The target is an IstB-like ATP-binding domain-containing protein from Deinococci.

Target sequence: MEDTKLLRSLSDGQWIQDKRGVIITGPTGVDKAFIGCALAHQACRQGHTAQYAQTGRLLQELTLAKGDGRYLKLLAGLARVQVLILDDWGLDLPTAGGRRILLEILDDRYERASTIITSQFPTTDWHTNLGDPTLADAILDRVLHHAYRIELKGDGLRKKPSRLTAKTPELLE

Starting minibinder: SMSKEEGIEYAKELLEKLKENNSNETALEFGFAVFKTFMSDGELTDEEEAQFDELKDEFQELLNQ

Modelled complex:
């Protein structure tokens, strides 16, 4: 399925009603975050709630919140938001505790809300990057199942590699 | 709808707001403004490409703080 057709099909919001996720992979850079934000912003225009989070910072905040009593409140907010962007996924998880927190977030949202995940790593690397095989299996079962996948390709101009070879999306009407 | 030049200036304004007060709403609107201006339509001129790269670098810097 062409990425442009997929992005256009996502703009009607059915993926949010279906509780399906979106996985955006591609080269290093913030382009993936912009696509995630555009989808989430469109969701907000359609009456949904949405939140952006950089994954590493979110896990650090939740780790601290266990120490100061805010953990359950923050976790409940993440479970409630209809569209959550977990940006820059799959890099250095700081601890085994961070992996368990990530599983808790994803488990609370599985089949109940939509999650957008951006990563510079292809999904085939994610099991290794998560470390613990049992936690990685559990996390990936909740993330990859029925998710739409968007893969950005290299940069576009001829004096550079082609910019966004998969993209001239008509995300909004 | 905005011209590309207007879109670029709006994205810059939102980035400055985001640096001053990192709100969820401003972050989502910034990403949307950038996507619409630079990624949803046509070829960019060399100057526009440079402006896109600058916005990307500044946003990455903000995220690293």
């Amino acid at each position: 399925m062409e990425d442009t057709k997929l992005l256009r099909s996502l703009s009607d919001g059915q993926w949010i009603q279906d509780k399906r996720g979106v996985i955006i992979t591609g080269p290093t850079g913030v382009d993936k975050a912009f696509i995630g934000c555009a989808l989430a912003h469109q969701a907000c225009r359609q009456g949904h709630t949405a939140q952006y989070a950089q994954t590493g910072r979110l896990l650090q905040e939740l780790t601290l919140a266990k120490g100061d009593g805010r953990y359950l409140k923050l976790l409940a907010g993440l479970a409630r938001v209809q569209v959550l962007i977990l940006d820059d996924w799959g890099l250095d998880l700081p601890t085994a505790g961070g992996r368990r927190i990530l599983l808790e977030i994803l488990d609370d949202r599985y089949e109940r809300a939509s999650t957008i995940i951006t990563s510079q790593f292809p999904t085939t690397d994610w099991h290794t990057n998560l470390g613990d095989p049992t936690l990685a299996d559990a996390i990936l079962d909740r993330v990859l199942h029925h998710a739409y996948r968007i893969e950005l390709k290299g940069d576009g101009l001829r004096k550079k590699p082609s910019r966004l070879t998969a993209k001239t999306p008509e995300l909004l009407e | 709808s905005m011209s590309k030049e207007e879109g670029i200036e709006y994205a810059k304004e939102l980035l400055e707001k985001l640096k001053e007060n990192n709100s969820n709403e401003t972050a989502l609107e910034f990403g949307f403004a950038v996507f619409k201006t630079f990624m949803s339509d046509g070829e960019l001129t060399d100057e526009e490409e440079a402006q896109f790269d600058e916005l990307k670098d500044e946003f990455q810097e903000l995220l690293n703080q």

Every structure and binding outcome described here is computed rather than measured.

## Mutant 1: positions 28 and 38

The starting binder, the first baseline, receives Leu28→Phe and Phe38→Leu in helix 2. Leu28 touches target Cys37 and Ala50; Phe38 has no steady target partner. By the model's reckoning, the mutant binds more weakly than the baseline.

Phe28 reaches more of the target and Leu38 meets target Leu157, but the binder shifts and its Asn24 loses contacts. Either mutation could be responsible.

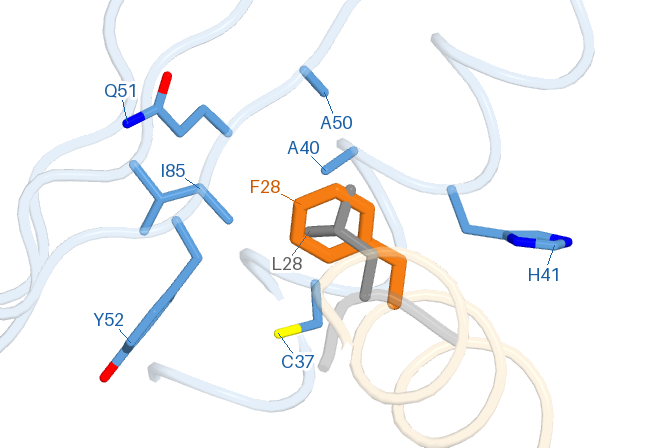
Leu28→Phe (old side chain gray, new orange) beside target Cys37, His41 and Tyr52 (blue). Throughout, dashed lines are the polar contacts of just the one model drawn; a bond that most other predictions lack is treated as absent in the text.

## Mutant 2: positions 32, 35 and 39

Phe32→Tyr, Phe35→Tyr and Met39→Lys alter a helix 2 face covering target Asp31, Phe34, Ile35, Ala38 and His41. Predicted binding is sharply down.

Both tyrosines stay on target Ala38, but the binder shifts and Lys39 abandons methionine's partners. A charge probably suits that largely nonpolar patch poorly.

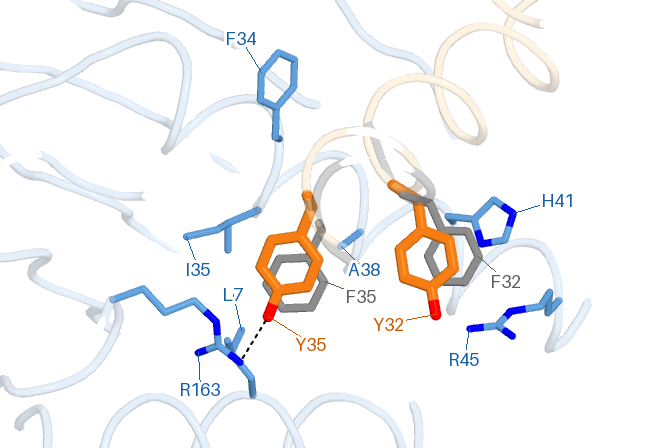
Phe32→Tyr and Phe35→Tyr with target Phe34, Ile35, Ala38 and His41.

## Mutant 3: positions 28, 49 and 63

Leu28→Met, beside target Cys37 and Ala50, accompanies Glu49→Phe and Leu63→Phe in helix 3. Glu49 lacks a steady contact, while Leu63 meets target Tyr52, Gln54 and Arg57. Computed affinity moves steeply downward.

No reliable complex emerges, so contacts cannot explain the loss.

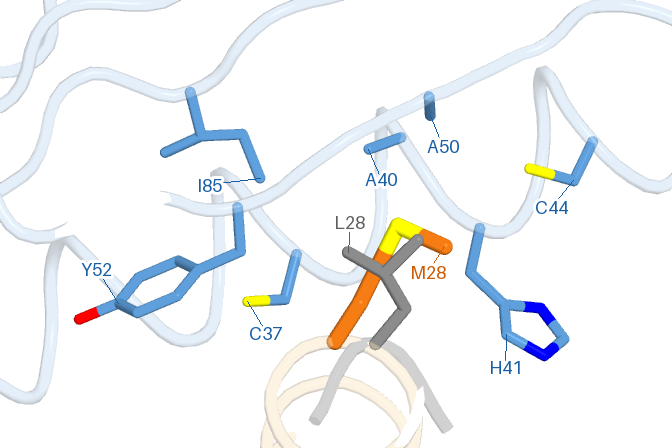
Leu28→Met with target Cys37, His41 and Ala50.

## Mutant 4: positions 24, 27 and 28

Helix 2 takes Asn24→Asp, Ala27→Lys and Leu28→Phe. Asn24 hydrogen-bonds to the target backbone at Ala50 and Tyr52, Ala27 grazes target Cys37, and Leu28 rests against it. Predicted recognition of the target improves, and this mutant becomes the baseline.

Phe28 fills a pocket lined by target Cys37, Ala40, His41, Cys44, Ala50, Gln51, Tyr52 and Ile85, while Asp24 and Lys27 both engage that tyrosine. Fuller packing plausibly helps, although mutant 1 shows that Phe28 does not guarantee a gain.

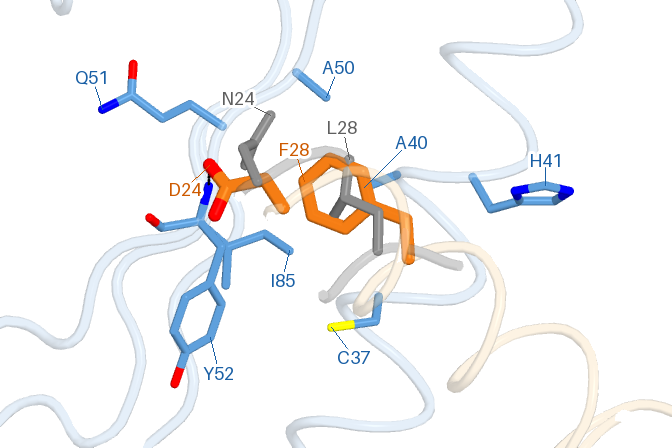
Leu28→Phe and Asn24→Asp with target His41, Gln51, Tyr52 and Ile85.

## Mutant 5: positions 28, 52 and 65

Phe28→Ile changes the pocket residue, Phe52→His a helix 3 ring touching target Phe34, and Gln65→Lys the terminus, whose backbone bonds to target Arg57. Modelled affinity is greatly reduced.

The terminal bond survives, but Ile28 falls short of target Cys44, Tyr52 and Ile85, and His52 leaves target Phe34. Poorer nonpolar packing at both sites is the likely cost.

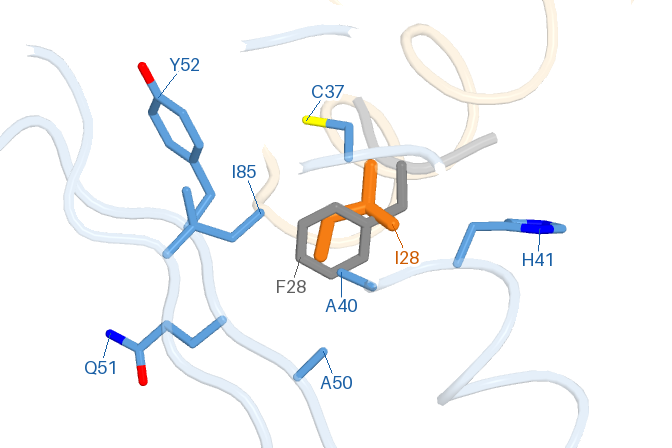
Phe28→Ile with target Cys37, Tyr52 and Ile85.

## Mutant 6: positions 29, 43 and 59

The mutations are Glu29→Asp, facing target His41; Glu43→Trp, in a loop beside target Lys160; and Phe59→Leu, over target Val30 and Phe34. The prediction is a large loss in affinity.

Asp29 gains a hydrogen bond to the histidine, but Trp43 only brushes the target, and Leu59 loses target Val30. The smaller leucine may cover this patch inadequately, though its effect is not isolated.

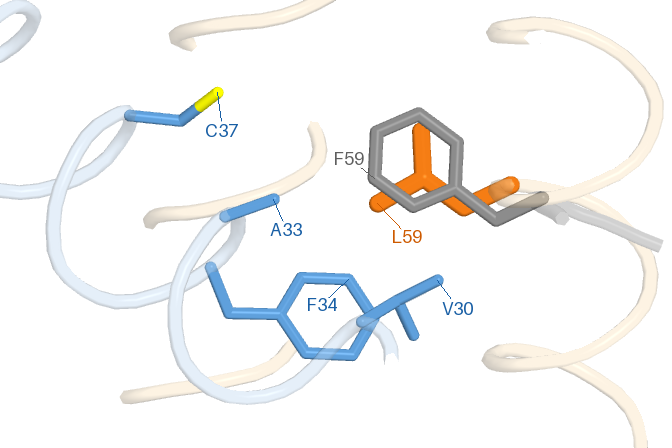
Phe59→Leu with target Val30 and Phe34.

## Mutant 7: positions 30, 56 and 59

Phe30→Tyr, Lys56→Glu and Phe59→Leu all replace residues touching target Phe34; Lys56 also pairs with target Asp31. The model makes this a far weaker binder than the baseline.

Tyr30 keeps its contact, Glu56 pairs with target Arg158 instead, and Leu59 again misses target Val30. The new salt bridge apparently cannot compensate for the lost pairing and packing.

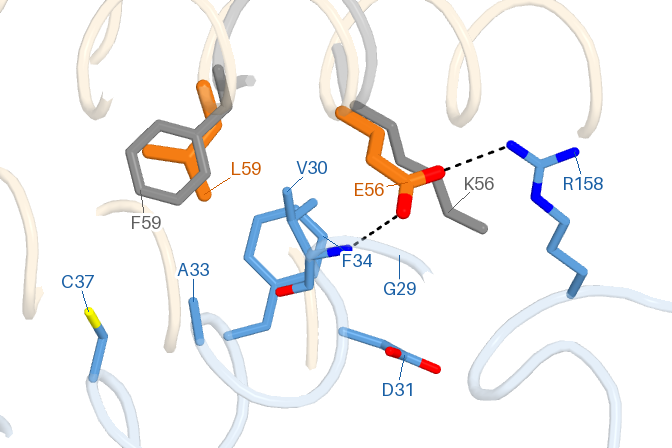
Lys56→Glu and Phe59→Leu with target Val30, Asp31, Phe34 and Arg158.

## Mutant 8: positions 27, 32 and 53

Lys27→Ala, Phe32→Glu and Asp53→Ser come together. Lys27 lies on target Tyr52, Phe32 covers target Ala38, His41 and Gln42, and Asp53 pairs with target Arg158. Expected binding is far below the baseline.

The binder cannot be placed reliably. Burying a carboxylate where a ring sat could be costly, but no contacts confirm this.

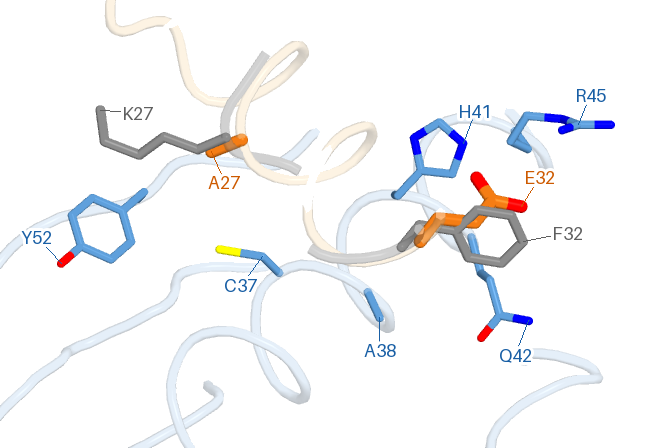
Phe32→Glu and Lys27→Ala, overlaid on the baseline pose, with target Ala38, His41 and Tyr52.

## Mutant 9: positions 32 and 35

Phe32→Tyr and Phe35→Tyr add hydroxyls to rings resting on target Ala38. Predicted affinity moves upward, and both mutations enter the baseline.

Both tyrosines reach target Leu7, and Tyr35 adds target Thr4 and Ile35. They probably extend the interface while preserving aromatic packing. This casts suspicion on Lys39 in mutant 2, although the background differs.

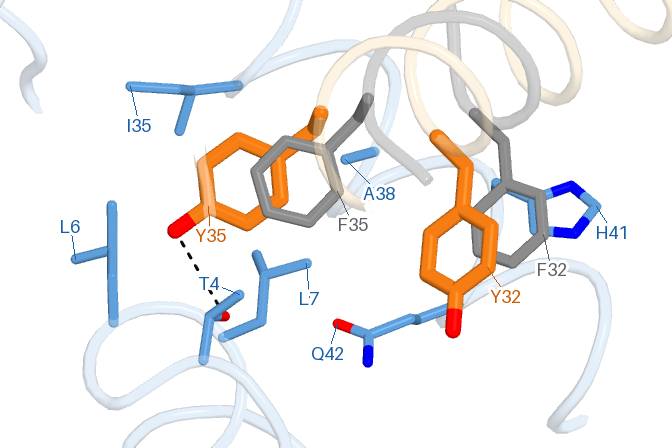
Phe32→Tyr and Phe35→Tyr with target Thr4, Leu7, Ile35 and Ala38.

## Mutant 10: positions 28, 60 and 63

Phe28→Tyr in the pocket joins Gln60→Phe, beside target Val30, and Leu63→Phe, beside target Tyr52 and Arg57. Modelled recognition is much poorer than in the baseline.

The binding geometry is too uncertain to show which enlarged side chain matters.

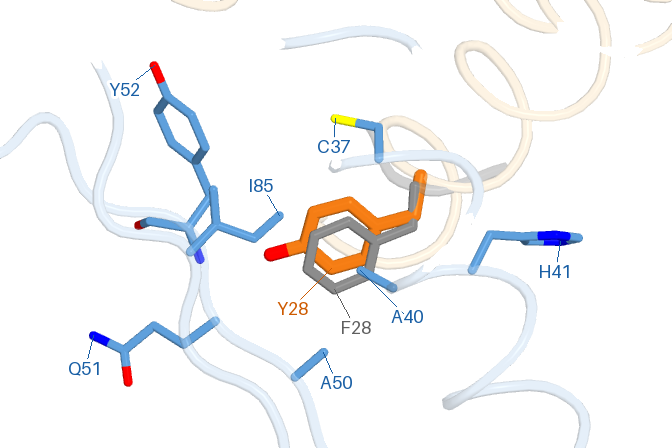
Phe28→Tyr with target Cys37, His41 and Tyr52.

## Mutant 11: positions 28 and 46

Phe28→Tyr returns to the pocket with Asp46→Glu, which lengthens a helix 3 residue paired with target Lys160. Computed affinity is heavily reduced.

Tyr28 hydrogen-bonds to the target backbone from Ala50 to Tyr52 but loses target Ile85, and Glu46 forms no salt bridge. The new bonds may not repay the cost of stripping water from the hydroxyl; the broken ion pair could also contribute.

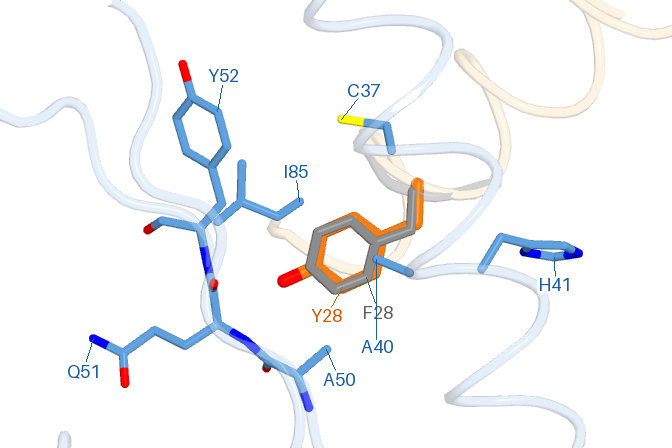
Phe28→Tyr with target Ala50, Gln51, Tyr52 and Ile85.

## Mutant 12: positions 24, 39 and 43

The binder takes Asp24→Asn, Met39→Leu and Glu43→Asp. Asp24 meets target Gln51 and Tyr52, Met39 spans target Asp31, Phe34 and Ile35, and Glu43 skims target Arg163. The model returns a loss in affinity.

Asn24 keeps its hydrogen bond and Asp43 remains peripheral, but Leu39 exchanges methionine's partners for target Leu164. A flexible, unbranched nonpolar chain seems to fit better here.

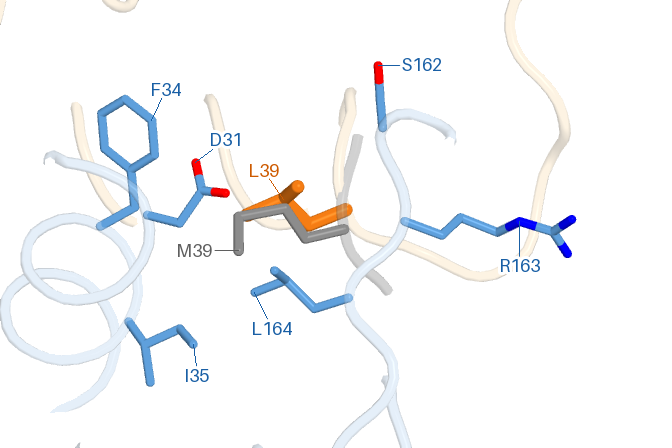
Met39→Leu with target Asp31, Phe34, Ile35 and Leu164.

## Mutant 13: positions 24, 27 and 32

Asp24→Asn and Lys27→Met change neighbors of target Tyr52, while Tyr32→Phe trims a ring reaching target Leu7. By the model's reckoning, the mutant binds about as well as the baseline, which is retained.

Asn24 preserves the hydrogen bond, Met27 matches lysine's contacts, and Phe32 loses target Leu7. Unless effects cancel, neither the two charges nor this hydroxyl matters much.

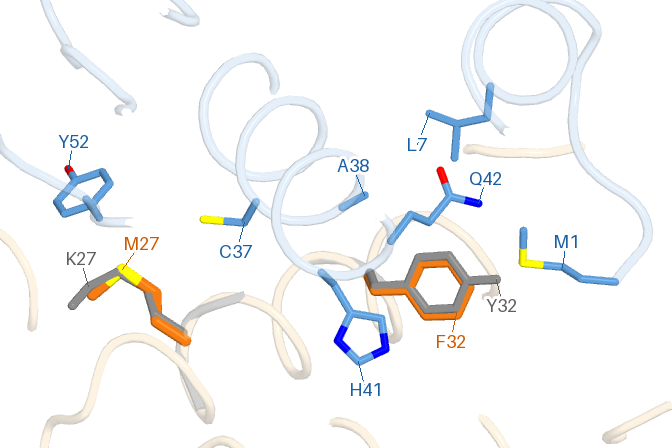
Tyr32→Phe and Lys27→Met with target Leu7, Cys37, His41 and Tyr52.

## Mutant 14: positions 28, 35 and 59

Phe28→Leu alters the pocket residue, Tyr35→Trp the ring on target Thr4 and Leu7, and Phe59→Ile the ring on target Val30 and Phe34. Predicted binding is down substantially.

With no dependable complex, the cause remains open, though reshaping several aromatic contacts together may spoil the fit.

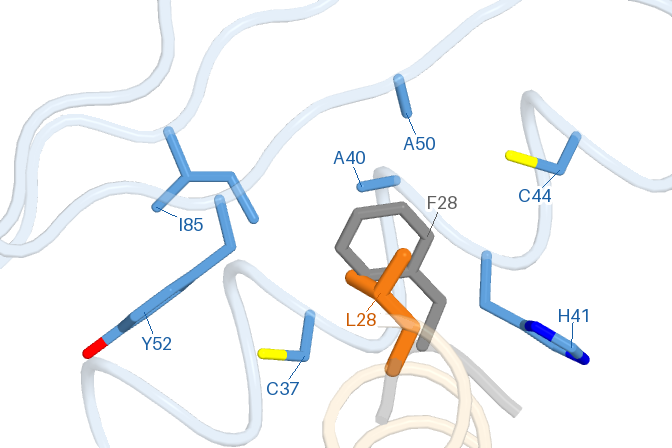
Phe28→Leu with target Cys37, Cys44 and Ile85.

## Mutant 15: positions 49, 53 and 55

Helix 3 receives Glu49→Asp, Asp53→Leu and Leu55→Lys. Glu49 engages target Lys160 and Ser162, Asp53 grazes that serine, and Leu55 has no steady target partner. Expected affinity falls steeply.

The model finds no convincing arrangement, so contacts offer no explanation. Lys55 might disturb the binder's own fold.

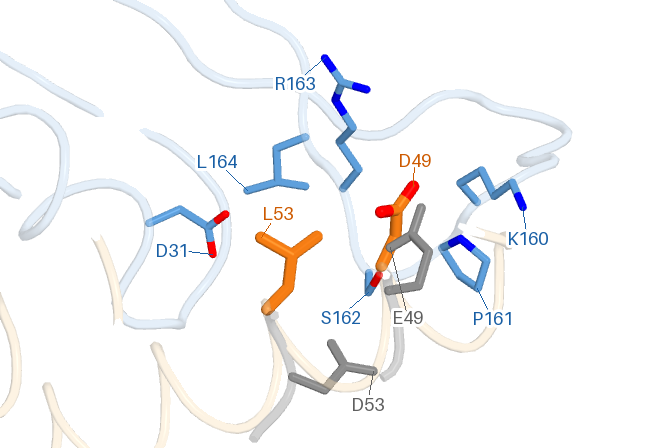
Glu49→Asp and Asp53→Leu, overlaid on the baseline pose, with target Lys160 and Ser162.

## Mutant 16: positions 28 and 29

Phe28→Met and Glu29→Asp replace the pocket ring and its neighbor on target His41. Computed recognition is far poorer than in the baseline.

Met28 misses target Cys44 and Ile85, suggesting an underfilled pocket. Asp29 hydrogen-bonds to the histidine, yet it also appears in mutant 6 and may share the blame.

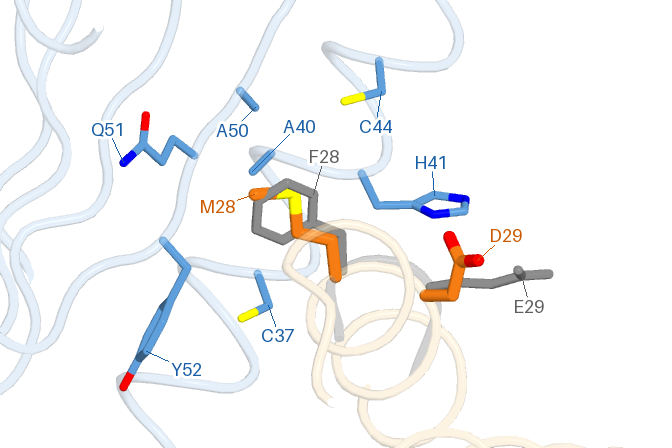
Phe28→Met and Glu29→Asp with target His41, Cys44 and Tyr52.

## What the target wants

The best predicted binder is mutant 9, carrying Asn24→Asp, Ala27→Lys, Leu28→Phe, Phe32→Tyr and Phe35→Tyr.

Final sequence: SMSKEEGIEYAKELLEKLKENNSDETKFEFGYAVYKTFMSDGELTDEEEAQFDELKDEFQELLNQ

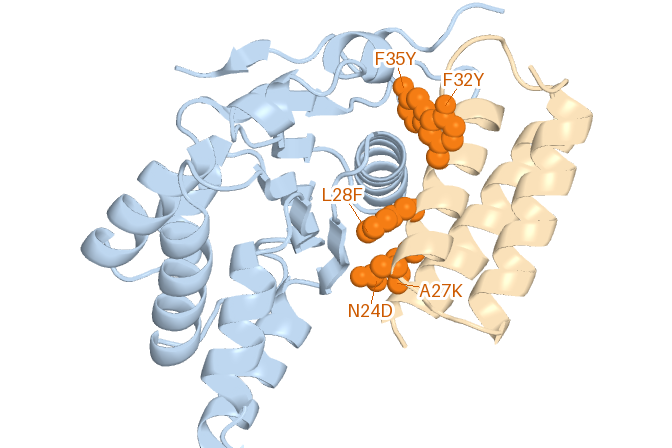
The final complex, with the target pale blue, the binder pale orange and the mutated side chains as orange spheres.

Because mutations come in groups, individual preferences are inferences. The predictions favor phenylalanine at binder position 28, reaching target Cys44 and Ile85; mutants replacing it with an aliphatic residue or tyrosine all fare much worse. They also favor an aromatic ring at 32, tyrosine at 35 and methionine at 39, together covering target Leu7, Phe34, Ile35 and Ala38. Binder position 24 accepts aspartate or asparagine for hydrogen bonding to the target backbone, and 27 accepts the long chain of lysine or methionine.

On helix 3, the predictions favor keeping Phe52 and Phe59 against target Phe34, with Lys56 and Asp46 paired to target Asp31 and Lys160 respectively. They argue against charges at binder positions 32 and 39, shortening Glu29, enlarging Leu63, and giving up close nonpolar packing for extra hydrogen bonds.